The target is a cation transporter from Staphylococcus, possibly just one domain of it.

Target sequence: MKEETYQISGMHCAACATRIERVLNREAAIEEATVNLVMEKATVKYNPKQIDRAAIFEKISNIGFEAHEIEKDNHISKREHQELKNNEINFCCQRC

Starting minibinder: SNFLDDLKDEFKDEFKDYFKDYMKNPKAKKLIEDQLKAFMRQMDLAYDVLMKELKKSKSEKEAEKEIRKKYRKALRKEMAATEKDVKALL

Folding the sequences together gives this model.
Amino acid sequence: MKEETYQISGMHCAACATRIERVLNREAAIEEATVNLVMEKATVKYNPKQIDRAAIFEKISNIGFEAHEIEKDNHISKREHQELKNNEINFCCQRC
Amino acid sequence: SNFLDDLKDEFKDEFKDYFKDYMKNPKAKKLIEDQLKAFMRQMDLAYDVLMKELKKSKSEKEAEKEIRKKYRKALRKEMAATEKDVKALL
Repeated sequence: MKEETYQISGMHCAACATRIERVLNREAAIEEATVNLVMEKATVKYNPKQIDRAAIFEKISNIGFEAHEIEKDNHISKREHQELKNNEINFCCQRC
Repeated sequence: SNFLDDLKDEFKDEFKDYFKDYMKNPKAKKLIEDQLKAFMRQMDLAYDVLMKELKKSKSEKEAEKEIRKKYRKALRKEMAATEKDVKALL
């Protein structure tokens, strides 16, 4: 099992986080996925023999969000970048 | 934990008061309650990580102020999203 944390963009409300969790947790290859709205992160524990990171990112992208690998020193800068984008897509939380 | 619990109670009261007239409708009530419950869980998930990171450079009281500010911003977004959903339901 491998456990990774990703930066998630496009989440505006708790329903968005719940939807990402549901999509990921229904996968047999994913043991546990937890999404943190306020930190804008997802932690995913998965079997790397059955699913890879690219497939996880694709599942997140398919429901309207973006996942990125976390760079070691730069969590706050990523969040500031997403604030501008978030102002333009506030409506997507209604469909979460 | 006393800080988080008190803040959660304050935010629950604010959320419910904002939507009080909508809660007469059973479908709207369920939507509002479900979205509030999800938000409360998100406050729980983020708290320990936020407190730990902020205490690296701040006192506990200053960290509490920053957490309140961050949660207040998130609550305002949650209330706006919930209001849109409630109006679409009705």

Nothing here has been measured: every structure and every change in binding is a model's prediction.

Does the Q42M/Y71H variant match, exceed or fall short of the baseline, the best design so far? Binder Q42, in helix 2, rests against target A14, N36 and L37 and hydrogen-bonds to the backbone of V35 and L37. Y71, in helix 3, leans on target V38.

Prediction: It falls far short, and the model finds no reliable placement for the binder. Methionine cannot reproduce the hydrogen bonds of glutamine's amide, which is a plausible cause, but Y71H may share the blame.

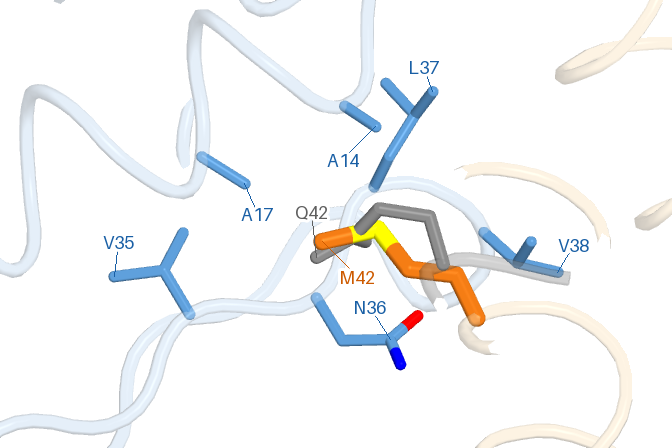
Q42M near target A14, V35, N36 and L37, with the old side chain in gray, the new one in orange and target residues in blue. Dashes in these pictures mark polar contacts in a single prediction; a bond that most other predictions lack is treated as absent in the text.

Say we build Q42I/D85S into the binder: gain, loss or no real change? This replaces the same hydrogen-bonding glutamine, along with D85 in helix 3, which only grazes target Q94.

Prediction: A large loss, again with no dependable binding arrangement. Isoleucine is branched and has no polar group to offer the target's backbone. Both variants lacking Q42 fare badly, which points toward the glutamine, although neither changes it alone.

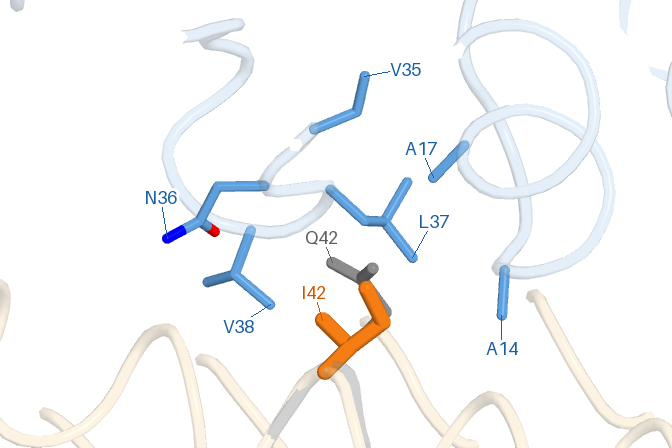
Q42I, laid onto the earlier design's pose, near target A14, V35, N36 and L37.

Is the interaction likely to be reinforced by D85Y alone? An aromatic ring replaces the aspartate that brushes target Q94.

Prediction: No, it is likely left as is, and the baseline stands. The tyrosine makes only glancing contact with target C13, R95 and C96. Position 85 seems peripheral, which adds to the suspicion that Q42I drives the previous loss.

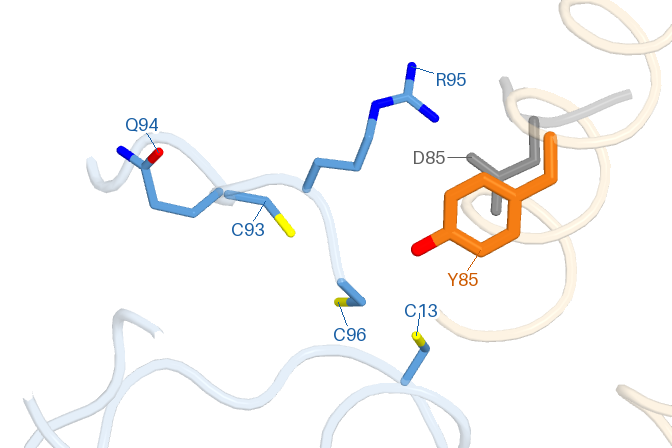
D85Y with target C13 and residues C93 to C96.

Assuming L45T/E78Y were built, would it beat the baseline? Binder L45, in helix 2, lies against target T34 and makes a backbone hydrogen bond to N36. E78, in helix 3, contacts target C13 and A14 and hydrogen-bonds to the backbone of A14.

Prediction: Probably not; it falls far short, with no trustworthy model of the complex. Threonine offers less nonpolar surface than leucine, while tyrosine removes a carboxylate suited to the backbone at the start of a target helix. Either mutation could be responsible.

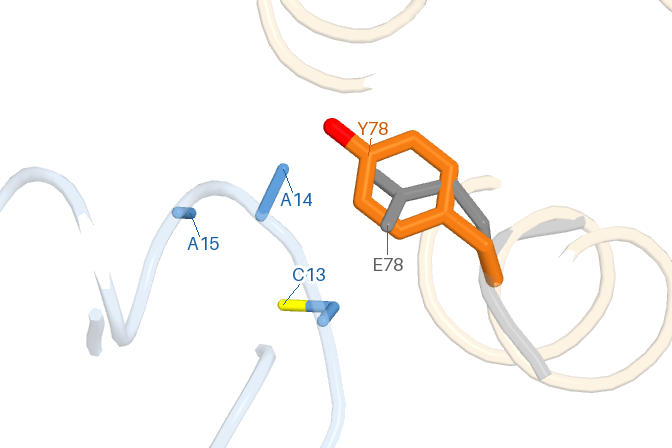
E78Y, laid onto the earlier design's pose, beside target C13, A14 and A15.

Is A46S/A74L predicted to bind more weakly than the baseline, or more strongly? Binder A46, in helix 2, sits against target V38, while A74, in helix 3, has no consistent contact with the target.

Prediction: Stronger, most likely, and this becomes the baseline. S46 keeps the V38 contact, and L74 just reaches target L37 and V38. Elsewhere, binder A38 picks up target A14, while Y71 loses V38. Extra nonpolar surface beside this hydrophobic loop may help, but the two mutations cannot be credited separately.

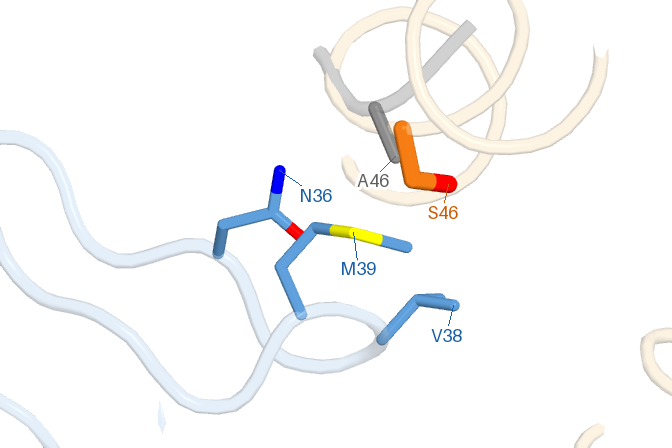
A46S beside target N36, V38 and M39.

Does V49E match, exceed or fall short of the new baseline? Binder V49, in helix 2, is in contact with target M39.

Prediction: It exceeds it, and V49E is carried forward. Glutamate still lies against M39 and adds a salt bridge to target K41, while binder Y71 and L74 both settle against V38. The side chain appears to do double duty, offering its carbon stem to the methionine and its charged tip to the lysine.

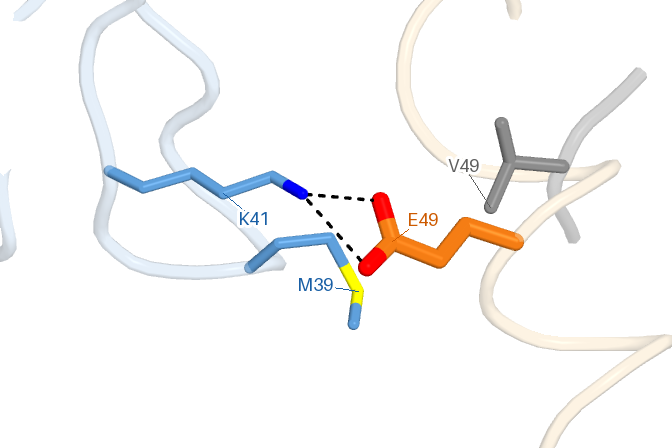
V49E with target M39 and K41.

Say we introduce K65R: gain, loss or no real change? This lysine in the binder's helix 3 makes no lasting contact with the target.

Prediction: No real change, so K65 stays. Arginine does not engage the target either, and swapping one positive residue for another away from the interface would be expected to do little.

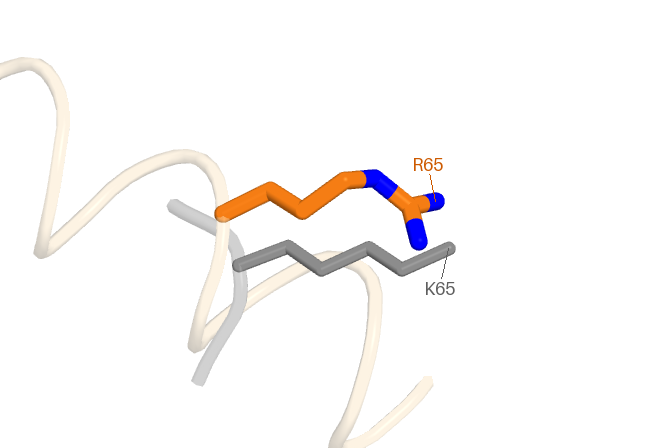
K65R, with no target residue close enough to be drawn.

Is the interaction likely to be reinforced by R41M/L50A? Both positions are in the binder's helix 2, where R41 forms a salt bridge with target E21 and L50 lightly touches V38 and M39.

Prediction: No, it is likely to be badly undermined, and the binder's placement becomes uncertain. Methionine cannot pair with the charge on E21, and alanine has little reach toward the loop. The salt bridge looks like the bigger sacrifice, but this trial cannot separate the two.

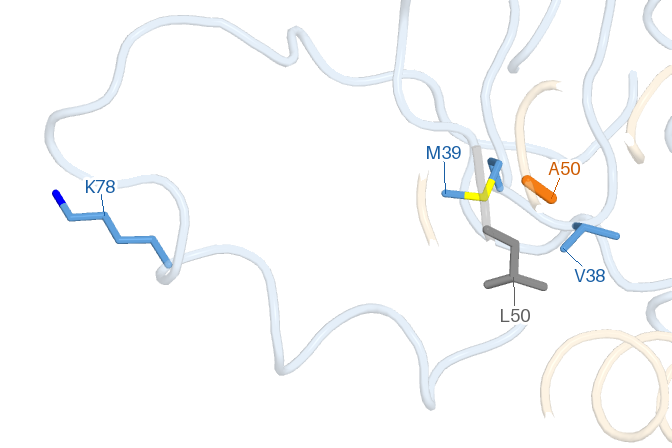
L50A with target V38, M39 and K78.

Assuming E49T were built, would it beat the baseline? Binder E49 currently rests on target M39 and pairs with K41.

Prediction: Probably not; it falls short, and E49 stays. Threonine keeps the M39 contact but has no salt bridge. Valine and threonine, both short, branched and uncharged, each trail glutamate here, which suggests that reaching K41 with a negative charge is what pays.

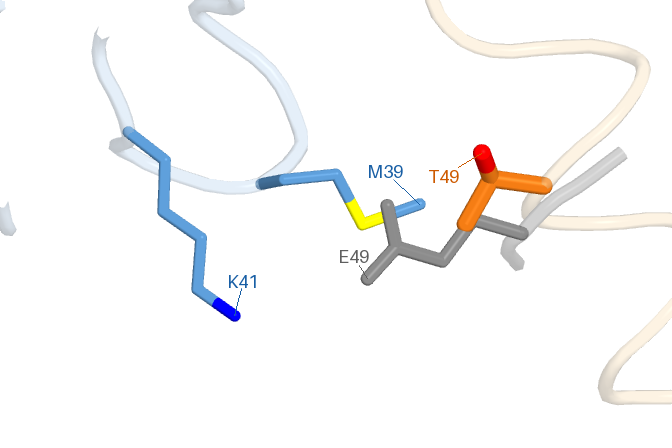
E49T beside target M39 and K41.

Would A38L be expected to bind more weakly than the baseline, or more strongly? Binder A38, in helix 2, only skims target A14 and T18.

Prediction: Stronger, most likely, and A38L joins the baseline. Leucine nestles against target A15 and T18. It probably covers a patch of the target's helix that alanine is too small to reach, where the methyl groups of those residues suit a nonpolar partner.

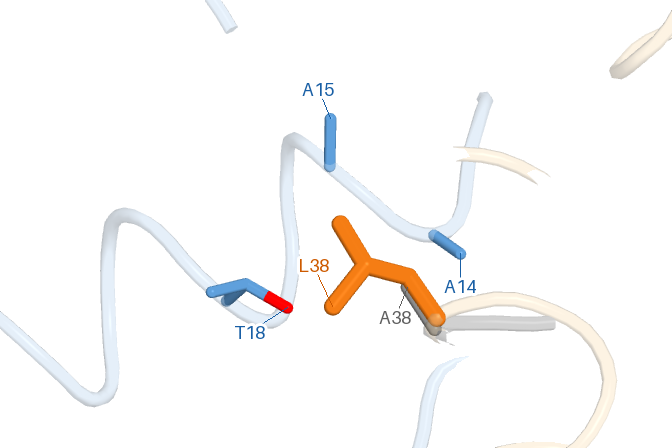
A38L with target A14, A15 and T18.

Does L45F match, exceed or fall short of this baseline? Binder L45 still lies against target T34, with its backbone hydrogen bond to N36.

Prediction: It falls far short and is dropped. Phenylalanine keeps the T34 contact, but the hydrogen bond disappears, as does the contact between binder K84 and target Q94. A side-chain swap leaves the backbone's chemistry intact, so the lost bond suggests that the bulky ring shifts the helix against the target's strand.

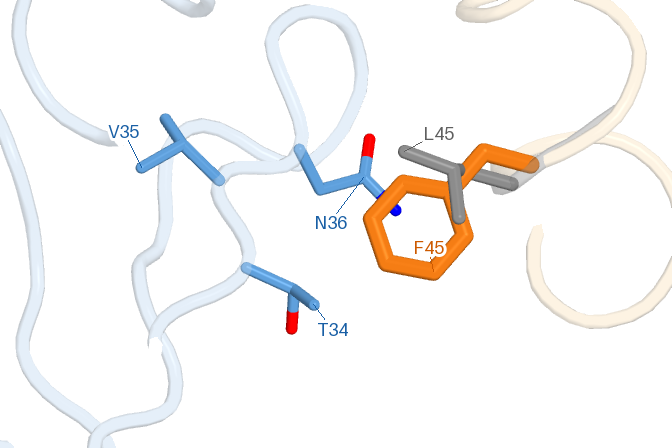
L45F beside target T34, V35 and N36.

Say we make K84A: gain, loss or no real change? Binder K84, in helix 3, lies against target Q94.

Prediction: No real change, and the baseline is kept. Alanine has no stable contact with the target, yet the design holds up. The Q94 contact seems dispensable, so its disappearance is unlikely to explain the L45F result.

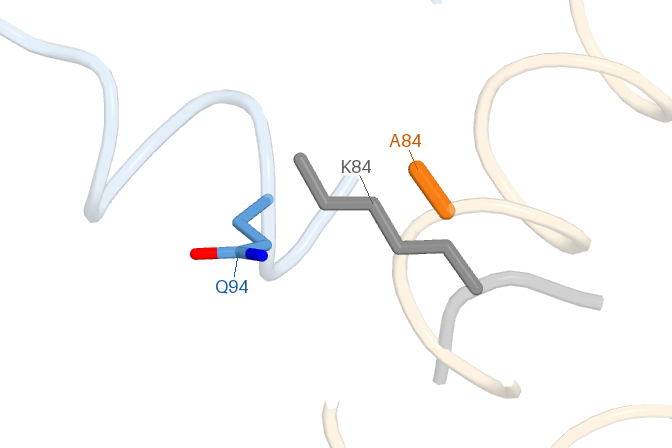
K84A with target Q94.

Is the interaction likely to be reinforced by A81G? Binder A81, also in helix 3, makes faint contact with target C13 and C93.

Prediction: No, it is likely left as is, and A81 remains. Glycine gives up those contacts at no apparent cost, even though it generally favors helices less than alanine does. Like positions 84 and 85, this one seems to contribute little.

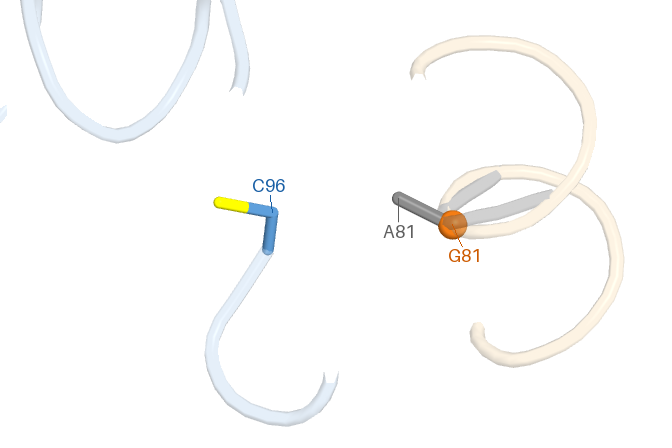
A81G near target C96, with the old binder laid onto the new pose.

Assuming S46V/E49D were built, would it beat the baseline? Binder S46 sits against target V38, and E49 contacts M39 while forming its salt bridge with K41.

Prediction: Probably not; it falls far short, and no convincing complex emerges. Valine may crowd a spot where alanine and serine both fit. Aspartate keeps the charge but is one carbon shorter, so it may struggle to reach K41. Both also suit helices relatively poorly, and either or both could account for the loss.

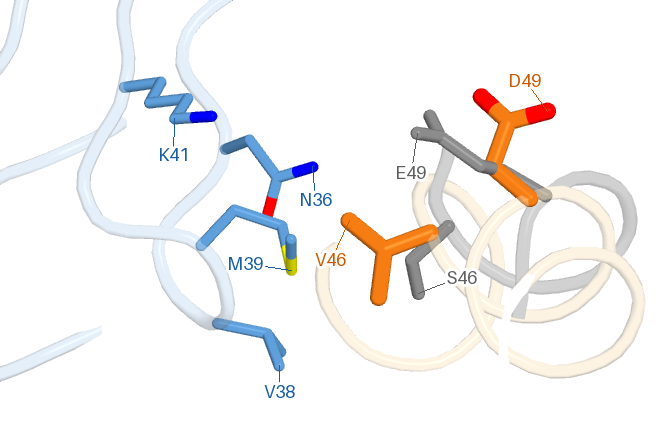
S46V/E49D with target N36, V38, M39 and K41.

Is L38F predicted to bind more weakly than the baseline, or more strongly? Binder L38 is tucked against target A15 and T18.

Prediction: Much weaker, most likely, so the leucine stays. The ring lands on target A14 and A17 instead. Binder Q42 loses its contact with A14, E78 its contact with C13, and K84 its contact with Q94. Leucine beats both alanine and phenylalanine here, suggesting a size optimum beyond which the side chain displaces its neighbors.

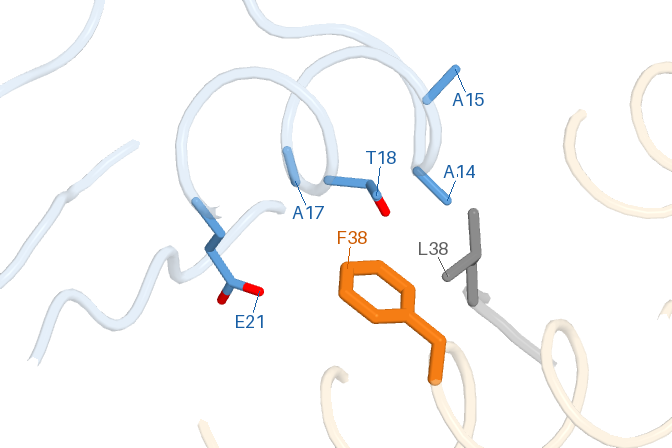
L38F among target A14, A15, A17, T18 and E21.

Does L45K match, exceed or fall short of the baseline? A positive charge replaces the binder leucine that rests on target T34 and hydrogen-bonds through its backbone to N36.

Prediction: It falls far short and is set aside. Lysine trades the leucine's contacts for a salt bridge with target E21 and a hydrogen bond to the backbone of V35. Meanwhile, binder R41 loses its own bridge to E21, L38 loses T18, and Q42 loses N36. The lysine appears to compete with R41, so its attractive new contacts come at the expense of existing ones.

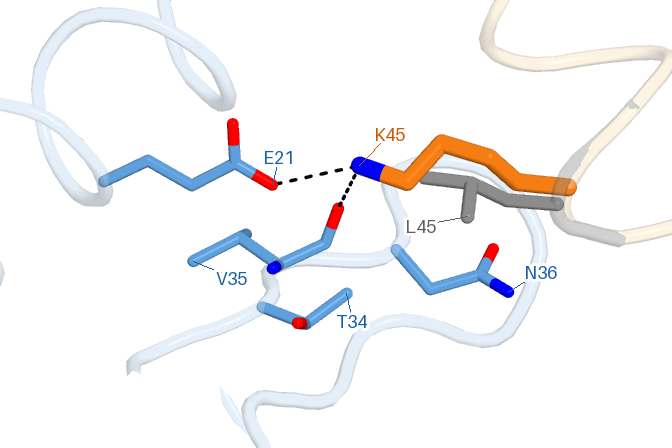
L45K with target E21, T34, V35 and N36.

Say we put in L50K: gain, loss or no real change? Binder L50 lies against target M39.

Prediction: No real change, so L50 is kept. Lysine contacts both V38 and M39, probably using its long carbon stem much as leucine uses its side chain. Position 50 does not seem to need leucine specifically, though this does not establish whether alanine would do.

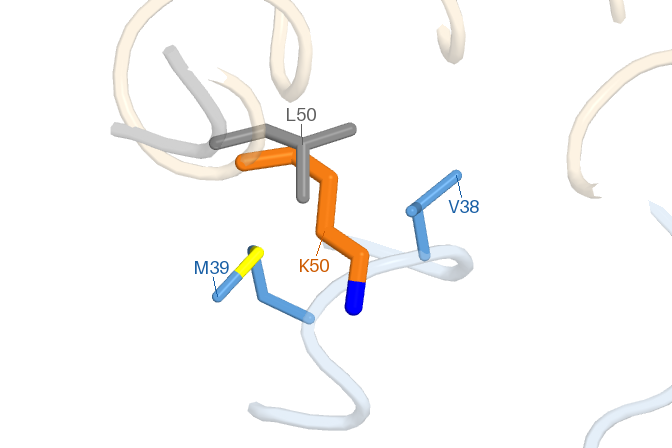
L50K beside target V38 and M39.

The best design overall carries A38L/A46S/V49E/A74L. It is predicted to bind far better than the starting minibinder, and its interface is modelled with confidence.

Final sequence: SNFLDDLKDEFKDEFKDYFKDYMKNPKAKKLIEDQLKLFMRQMDLSYDELMKELKKSKSEKEAEKEIRKKYRKLLRKEMAATEKDVKALL

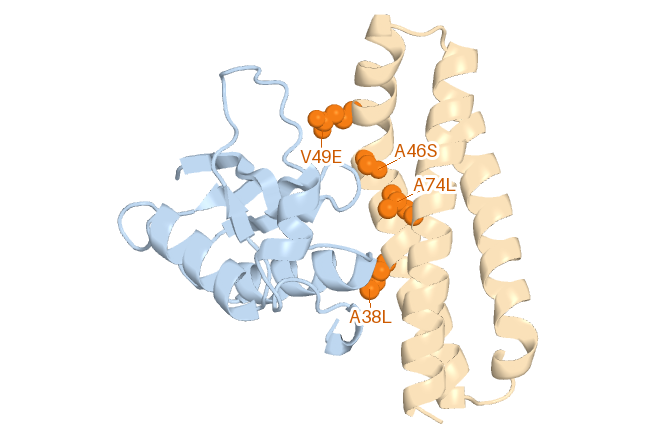
The final complex, with the target in pale blue, the binder in pale orange and the side chains that differ from the start as orange spheres.

For this target, the predictions favor an interface carried mainly by the binder's helix 2. Single mutations give the clearest guidance: a medium-sized nonpolar residue at 38 against target A15 and T18, leucine at 45 against T34, and glutamate at 49 to span M39 and K41. The predictions also favor keeping Q42 and E78 for their hydrogen bonds to the target's backbone and R41 for its salt bridge with E21, although these are only changed in pairs.

Around target V38 and M39, the favored arrangement is a small residue at binder position 46, leucine or lysine at 50, and support from K70, Y71 and L74 in helix 3. Positions 65, 81, 84 and 85 appear indifferent to the mutations tried. The predictions argue against phenylalanine at 38 or 45, a lysine at 45 that competes for E21, and short, uncharged side chains at 49.